Biochemist: The target is a cupin domain-containing protein from Pseudomonadota, annotated as an (S)-ureidoglycine aminohydrolase, and the binder is a nanobody.

Target: MSLTIIDRSMTIARLHPWGSLSKLGAEILEGGDVQAYGDATHGAPADPINAGYFGTSKGTYRLVYPFSEQATILQGEVRITDESTGRSALFRAGDSWFVEKGTSTLWEVLSDSFTKHYLAFS

Starting nanobody: QVQLQESGGGLVQAGGSLRLSCAASGTVFGIYMMGWYRQAPGKERELVAGILRGGIKIYADSVKGRFTISRDNAKNTVYLQMNSLKPEDTAVYYCAVMIEDEEDSRYLDTYWGQGTQVTVSS

This is the structural model for those sequences.
């Protein structure tokens, strides 16, 4: 498939469950056993360039990014803080970021859940 | 305007303890996080410990189990108890206070202390 349309209304209910976010390398600080959801739109997670939908239930968690990522939030409201610089912003539907591999981030999912579409490179 | 008053640094032998404090005054409404960063010579500034408005505490992996952050909300003061100090803890420690931006609450403004030297000798 050479053109993939990204569904701006994607929700975690329409994505495959991936289980506990902690199994993906995150440290969960609040929100119980925060669950992760996703589906690929290009490639596979191990590929040097890959893309997909990803989302989680409500919670607060820390993640050191294992890859560089450009992403757009599709649904929900999250705060992402770069722990090295203190830079922090609230992201809502349509907002985007770029984050470099190795960046320590603090995430707060303020809505019941969120979804993003990402392009990842290693 | 936010003023930060740091104290508690100094020279200590390895295995010793120090307690840092940082009092925030001025326009301190909307504090999101108070915490401590450090910067060793030739290294990037890194988050050491932080405490979020809701009481969630975060620590760098290198200090977990040795350092304890606490907050006195009535005084807008954050404390860092540093136990079992090691030579690699030698750095300038900066108090950091993150406060919601008055004009756009999507962003935080980060205020930094002047820094206090912590030196841990062998």
């Amino acid at each position: 498939m050479s053109l993939t349309i990204i569904d701006r209304s994607m929700t975690i209910a329409r994505l495959h469950p991936w289980g506990s976010l902690s199994k993906l390398g995150a440290e969960i600080l609040e929100g119980g056993d925060v669950q992760a959801y996703g589906d690929a739109t290009h490639g596979a997670p191990a590929d040097p360039i890959n893309a997909g939908y990803f989302g989680t239930s409500k919670g607060t968690y820390r993640l050191v990014y294992p890859f560089s990522e450009q992403a757009t939030i599709l649904q929900g409201e999250v705060r992402i803080t770069d722990e090295s610089t203190g830079r922090s912003a609230l992201f809502r539907a349509g907002d985007s970021w770029f984050v470099e591999k190795g960046t320590s981030t603090l995430w707060e999912v303020l809505s019941d859940s969120f979804t993003k579409h990402y392009l990842a490179f290693s | 305007q936010v003023q930060l008053q740091e104290s508690g640094g100094g020279l200590v032998q390895a295995g010793g303890s120090l307690r840092l404090s940082c009092a925030a005054s001025g326009t301190v409404f909307g504090i999101y996080m108070m915490g401590w960063y450090r910067q060793a010579p030739g290294k990037e500034r890194e988050l050491v410990a932080g405490i979020l408005r809701g009481g969630i505490k975060i620590y760098a992996d290198s200090v977990k189990g040795r350092f304890t952050i606490s907050r006195d909300n009535a005084k807008n003061t954050v404390y860092l108890q540093m136990n079992s100090l090691k030579p690699e803890d030698t750095a300038v420690y900066y108090c950091a206070v993150m406060i919601e931006d008055e004009e756009d609450s999507r962003y935080l403004d980060t205020y930094w202390g002047q820094g206090t030297q912590v030196t841990v000798s062998s």

What is the site like?

Structural biologist: It is mostly strands with adjoining loops, mixing leucines with charged side chains such as the target's Arg79 and Glu108. Numbering runs sequentially along each chain, without an antibody scheme. Every structure and outcome here is computed, not measured.

Biochemist: The starting nanobody is our reference. What does tyrosine in place of its Met98, in CDR3, do?

Structural biologist: That mutant is predicted to bind far worse. Tyrosine lies against the target's Thr81 and Gly86 as methionine does, but the binder's framework Tyr37 loses contact with the target's Ser84. The rigid ring may be too bulky here.

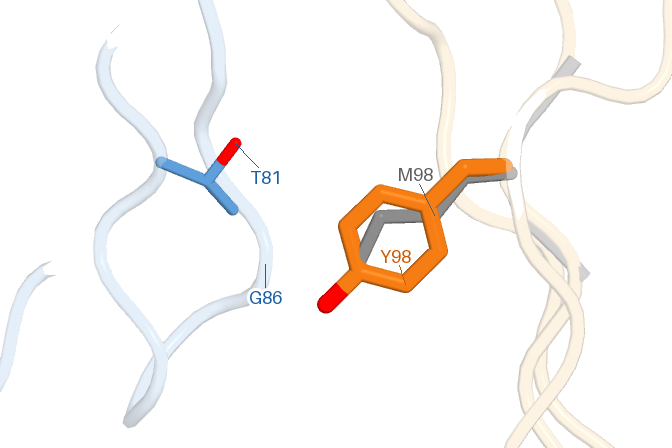
Tyrosine in place of Met98 near the target's Thr81 and Gly86, with the old side chain gray, the new one orange and target residues blue. Here and below, any dashes link polar atoms that lie close in one sampled model; some don't hold up in repeat predictions, and the text doesn't count them.

Biochemist: And glutamine in place of Leu108, also in CDR3?

Structural biologist: It ranks far worse. Leucine rests against the target's Arg79 and Ser88, and a polar amide may be a poor substitute for that hydrocarbon surface. The mutant has no reliable placement, so its contacts are unknown.

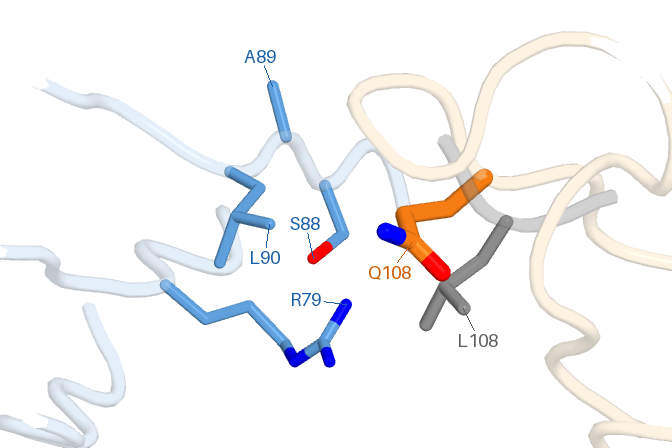
Glutamine in place of Leu108, with the target's Arg79, Ser88, Ala89 and Leu90.

Biochemist: What about that glutamine together with valine in place of Arg106?

Structural biologist: Again the prediction is far worse binding, with an uncertain pose. The binder's Arg106 normally packs against the target's Leu90 and hydrogen-bonds to it backbone to backbone. Glutamine alone is already damaging, so valine's share is unclear.

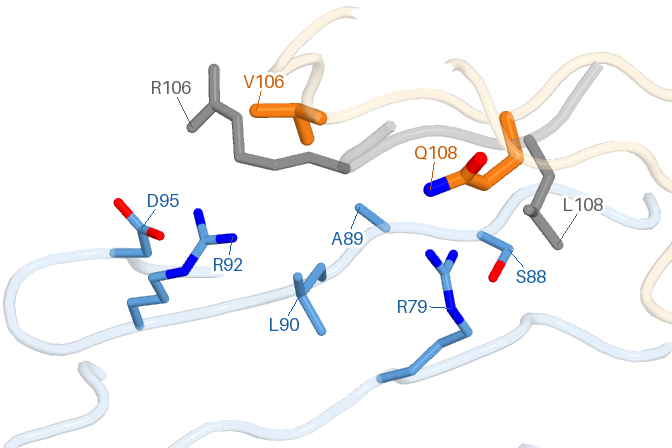
Valine in place of Arg106 and glutamine in place of Leu108, overlaid on the earlier pose near the target's Arg79 and Leu90.

Biochemist: How does arginine in place of Met98 fare?

Structural biologist: It is expected to reduce affinity. Arginine keeps contact with the target's Gly86 and adds a hydrogen bond to its backbone, but loses the target's Thr81. A large, charged group may cost more here than that bond repays.

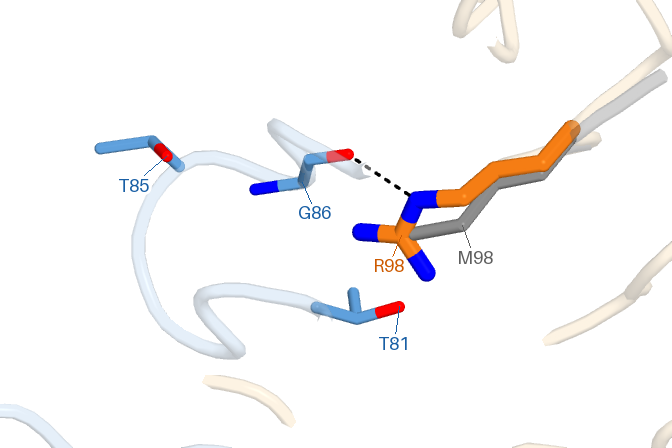
Arginine in place of Met98, beside the target's Thr81, Thr85 and Gly86.

Biochemist: Proline in place of Glu103, in CDR3?

Structural biologist: This ranks better and becomes the reference. Neither residue touches the target consistently, and the binder's Arg106 even loses a backbone hydrogen bond to the target's Arg79, so contacts don't explain the gain. Proline may restrain the loop in a useful shape.

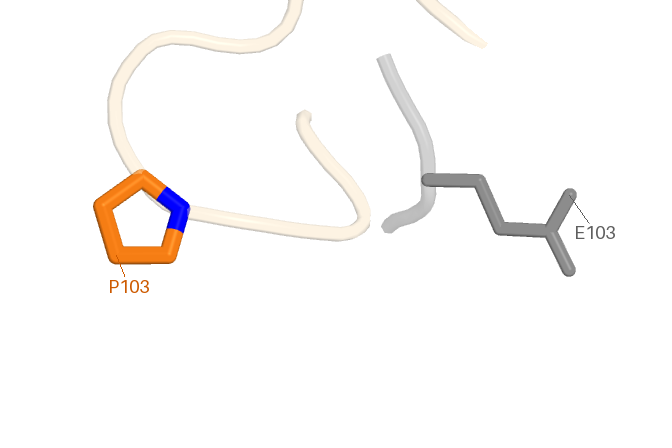
Proline in place of Glu103, with the old binder overlaid on the new pose and no target residue near enough to draw.

Biochemist: In CDR2, what happens with phenylalanine in place of Leu52?

Structural biologist: The mutant is predicted to bind far worse. Leucine meets the target's Leu106 in a hydrophobic contact, while phenylalanine yields no trustworthy pose. Perhaps the ring doesn't fit.

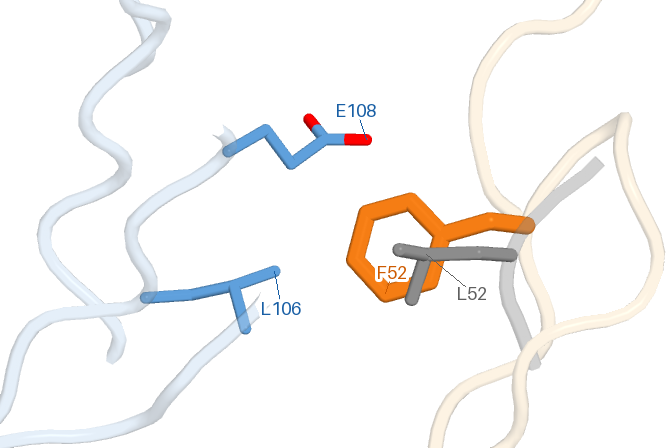
Phenylalanine in place of Leu52, near the target's Leu106 and Glu108.

Biochemist: And asparagine in place of Arg106?

Structural biologist: It ranks worse. In the current reference, arginine packs against the target's Leu90 and forms a salt bridge with its Asp95. Asparagine keeps the backbone pairing with Leu90 and hydrogen-bonds to the target's Arg92, but loses the packing and the bridge. Length and positive charge both seem useful.

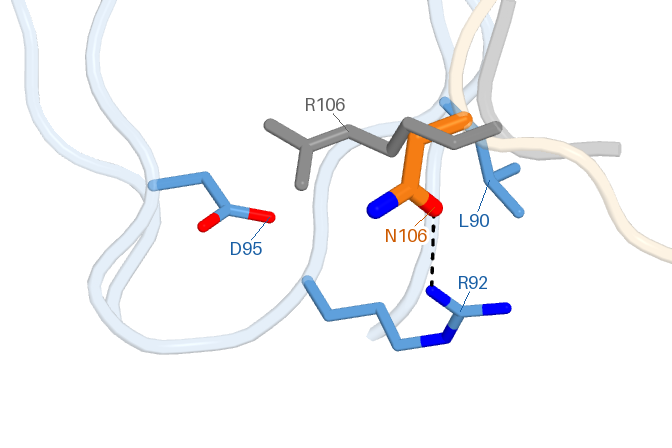
Asparagine in place of Arg106, with the target's Leu90, Arg92 and Asp95.

Biochemist: What about glutamine in place of Glu100 and proline in place of Thr110, both in CDR3?

Structural biologist: The pair is expected to enhance affinity, and both carry forward into the reference. Position 100 only grazes the target's Arg79 either way. Proline trades threonine's hydrogen bond to the target's Gly86 backbone for packing there. The binder's Asp109 gains a salt bridge to the target's Arg87, and its Ile58 reaches the target's Leu106, although its Met98 leaves the target's Thr81. Neither change can take the credit alone.

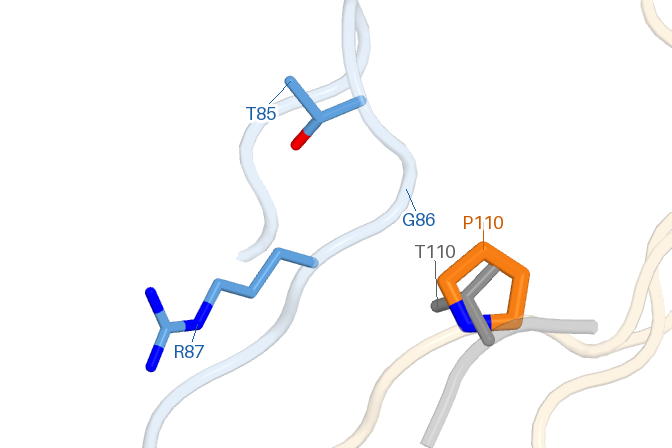
Proline in place of Thr110, beside the target's Thr85, Gly86 and Arg87.

Biochemist: Lysine in place of Ile56, in CDR2, with glutamine in place of Asp109?

Structural biologist: That ranks far worse. Isoleucine covers the target's Leu29, Glu30 and Thr60, whereas lysine only brushes the first two. Neutral glutamine gives up the salt bridge with the target's Arg87, and the binder's Tyr37 loses its hydrogen bonds to the target backbone. Any of these losses could matter.

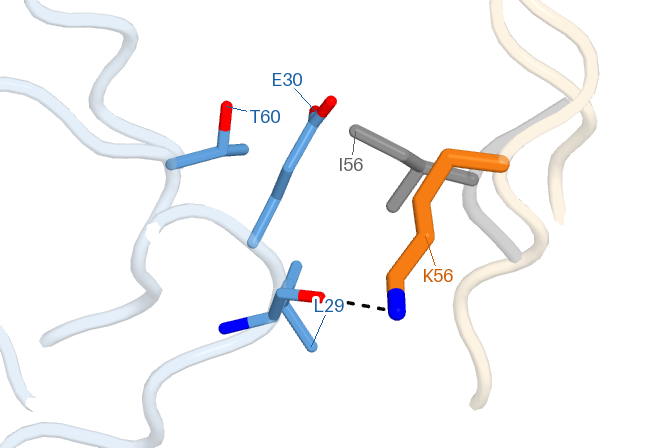
Lysine in place of Ile56, near the target's Leu29, Glu30 and Thr60.

Biochemist: Consider asparagine in place of Gly30, valine in place of Met98, serine in place of Glu102 and aspartate in place of Ser105.

Structural biologist: This mutant is predicted to bind better, so the reference takes all four. Positions 30, in CDR1, and 102 make no lasting target contact, and valine has only a light touch on the target's Gly86. Aspartate keeps serine's backbone hydrogen bond to the target's Arg79. Negative charge could suit that neighbor, but the contacts don't account for the gain.

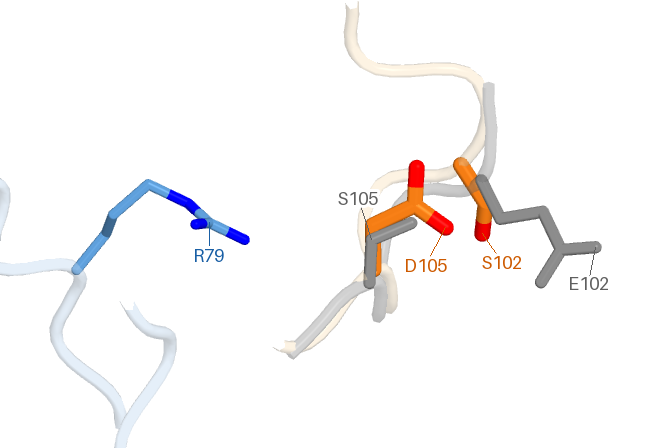
Aspartate in place of Ser105 and serine in place of Glu102, with the target's Arg79.

Biochemist: What does phenylalanine in place of Tyr32 do in CDR1?

Structural biologist: It is expected to reduce affinity. The ring still lies against the target's Arg79 and Glu108, but without the hydroxyl it cannot hydrogen-bond to that glutamate, which appears to want a polar partner.

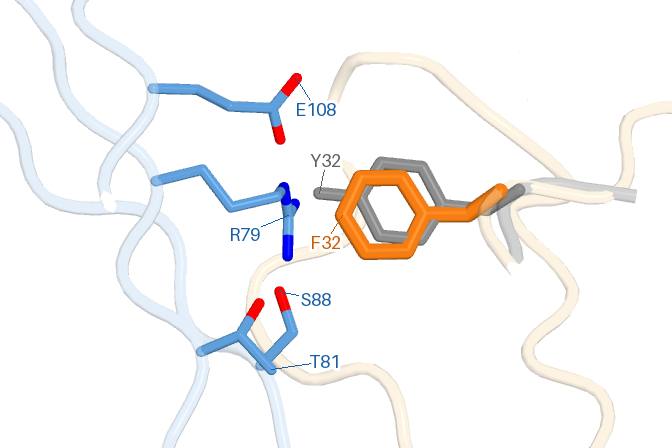
Phenylalanine in place of Tyr32, with the target's Arg79 and Glu108.

Biochemist: Glutamate in place of Gln100, with glycine in place of Leu108?

Structural biologist: Together they rank far worse. Glutamate gains a salt bridge with the target's Arg79. Glycine keeps leucine's backbone pairing with the target's Ser88 but has no side chain to pack against Arg79, and the binder's Asp104 loses its bridge to the target's Arg92. Those losses plausibly outweigh the gain.

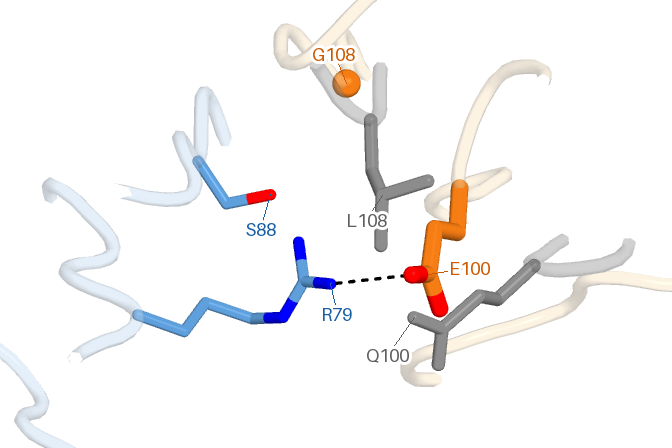
Glycine in place of Leu108 and glutamate in place of Gln100, near the target's Arg79 and Ser88.

Biochemist: How about isoleucine in place of Leu52, valine in place of Ile56, methionine in place of Leu108 and arginine in place of Pro110?

Structural biologist: The mutant is predicted to bind far worse. Isoleucine still meets the target's Leu106, but valine shifts there too, abandoning the target's Leu29, Glu30 and Thr60. Methionine loses the backbone pairing with the target's Ser88, and arginine brings positive charge near its Arg87. Framework contacts also rearrange, so no single cause stands out.

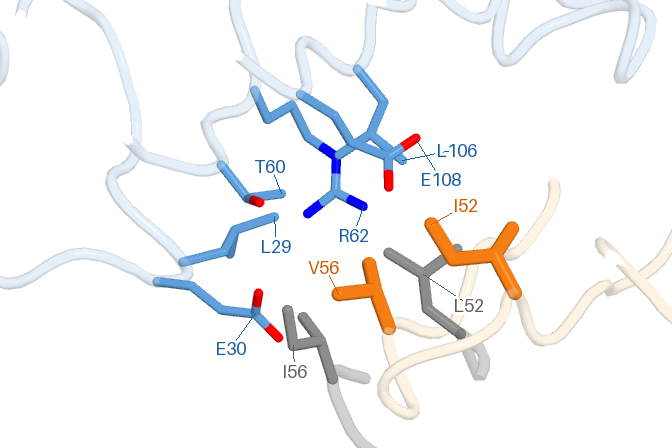
Valine in place of Ile56 and isoleucine in place of Leu52, with the target's Leu29, Glu30, Thr60 and Leu106.

Biochemist: And glycine in place of Tyr32, valine in place of both Pro103 and Tyr107, and glutamate in place of Asp109?

Structural biologist: That ranks worse. Glycine forfeits tyrosine's packing and its hydrogen bond to the target's Glu108, a likely contributor. Valine at 103 has no consistent contact, while valine at 107 moves from the target's Ala89 to its Arg87. Glutamate preserves the salt bridge with that arginine.

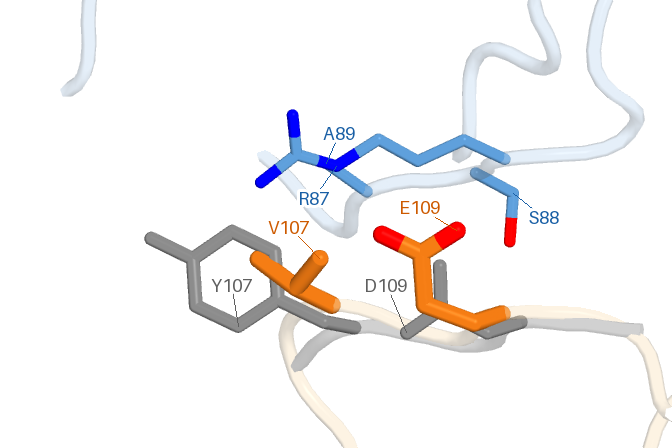
Valine in place of Tyr107 and glutamate in place of Asp109, beside the target's Arg87, Ser88 and Ala89.

Biochemist: Lysine in place of Tyr32, with phenylalanine in place of Tyr107?

Structural biologist: Predicted binding is about the same, and the reference stays. Lysine forms a salt bridge with the target's Glu108, perhaps standing in for tyrosine's hydrogen bond, though it sits near the like-charged Arg79. Phenylalanine keeps contact with the target's Ala89 and adds its Arg87. Gains and losses may cancel.

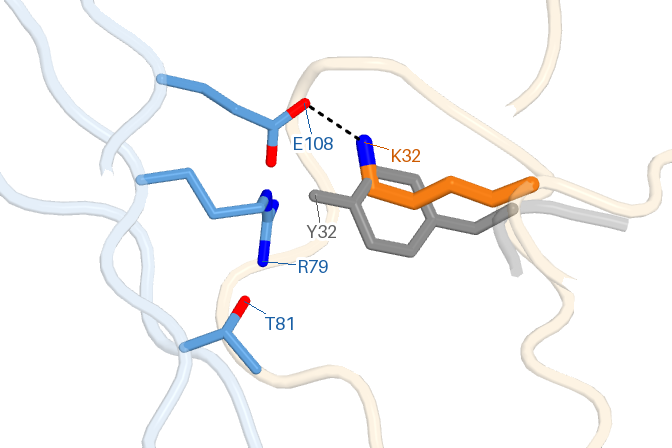
Lysine in place of Tyr32, near the target's Arg79, Thr81 and Glu108.

Biochemist: What of isoleucine in place of Leu108 and phenylalanine in place of Pro110?

Structural biologist: They are expected to reduce affinity sharply, and no dependable pose emerges. The original residues sit against the target's Arg79 and Gly86, respectively. Branching nearer the backbone or a bulky ring could disturb that fit.

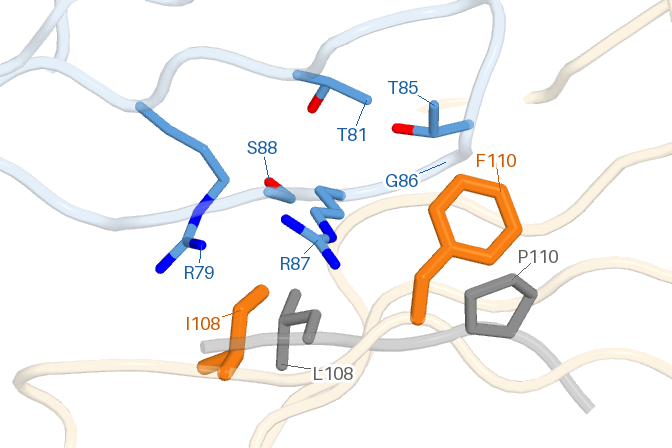
Phenylalanine in place of Pro110 and isoleucine in place of Leu108, with the target's Arg79, Gly86 and Ser88.

Biochemist: Phenylalanine in place of Tyr59, in CDR2?

Structural biologist: It ranks about the same, leaving the reference as it is. Both residues hydrogen-bond to the target's Arg62 through their backbone, so the hydroxyl seems dispensable.

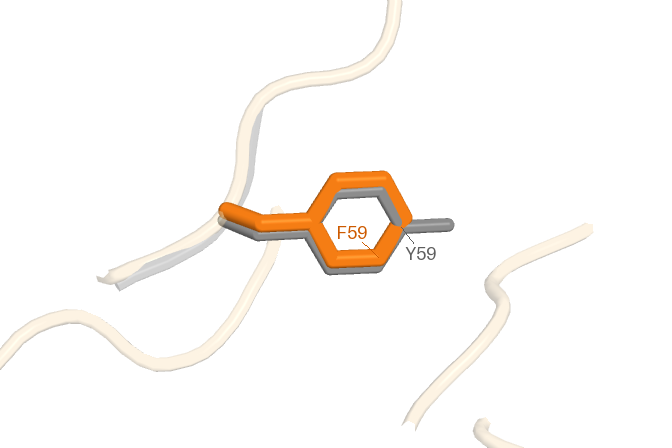
Phenylalanine in place of Tyr59, with no target residue close enough to draw.

Biochemist: And arginine in place of Gln100, glutamate in place of Asp104, leucine in place of Arg106 and isoleucine in place of Leu108?

Structural biologist: This mutant is predicted to bind far worse. The new arginine faces the target's like-charged Arg79, and isoleucine loses the packing there. Glutamate and leucine give up the salt bridges to the target's Arg92 and Asp95, respectively. Much of CDR3's hold is gone, though the blame cannot be divided.

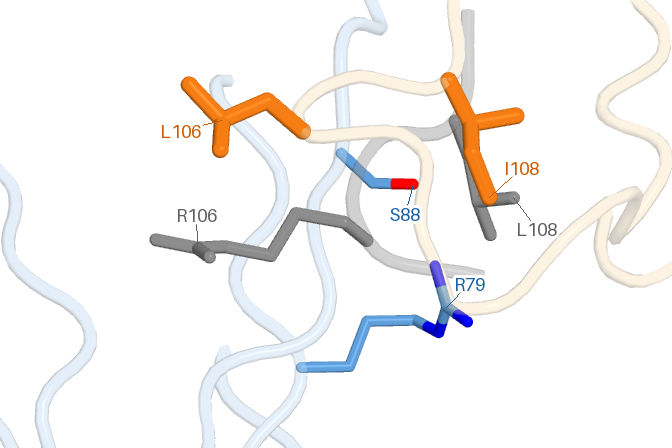
Leucine in place of Arg106 and isoleucine in place of Leu108 near the target's Arg79 and Ser88, with the old binder overlaid on the new pose.

Biochemist: Which design is best overall?

Structural biologist: The reference carrying Asn30, Val98, Gln100, Ser102, Pro103, Asp105 and Pro110. It ranks far better than the start, with a confidently predicted interface.

Its sequence: QVQLQESGGGLVQAGGSLRLSCAASGTVFNIYMMGWYRQAPGKERELVAGILRGGIKIYADSVKGRFTISRDNAKNTVYLQMNSLKPEDTAVYYCAVVIQDSPDDRYLDPYWGQGTQVTVSS

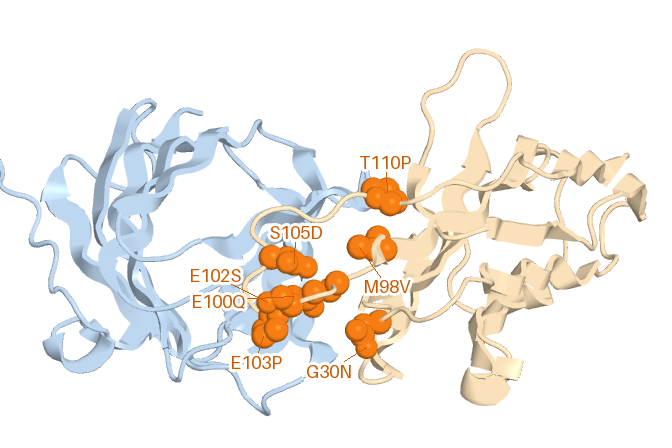
The final complex, with the target pale blue, the binder pale orange and side chains that differ from the start as orange spheres.

Biochemist: So what does this target want from a binder?

Structural biologist: The predictions favor a CDR3 whose backbone pairs with the target's Ser88 and Leu90, with leucine at binder position 108 against the target's Arg79. Charges should be complementary: arginine at 106 for the target's Asp95, and acids at 104 and 109 for its Arg92 and Arg87. Proline suits 103, and it appears at 110 in an improved pair.

Elsewhere, they favor a hydrogen-bond donor at binder position 32 for the target's Glu108, and aliphatic side chains at 52, 56 and 58 around the target's Leu29 and Leu106, while framework Tyr37 bonds to the target backbone. They disfavor tyrosine or arginine at 98, phenylalanine at 52, and replacing the binder's Leu108, since every mutant that does so ranks far worse.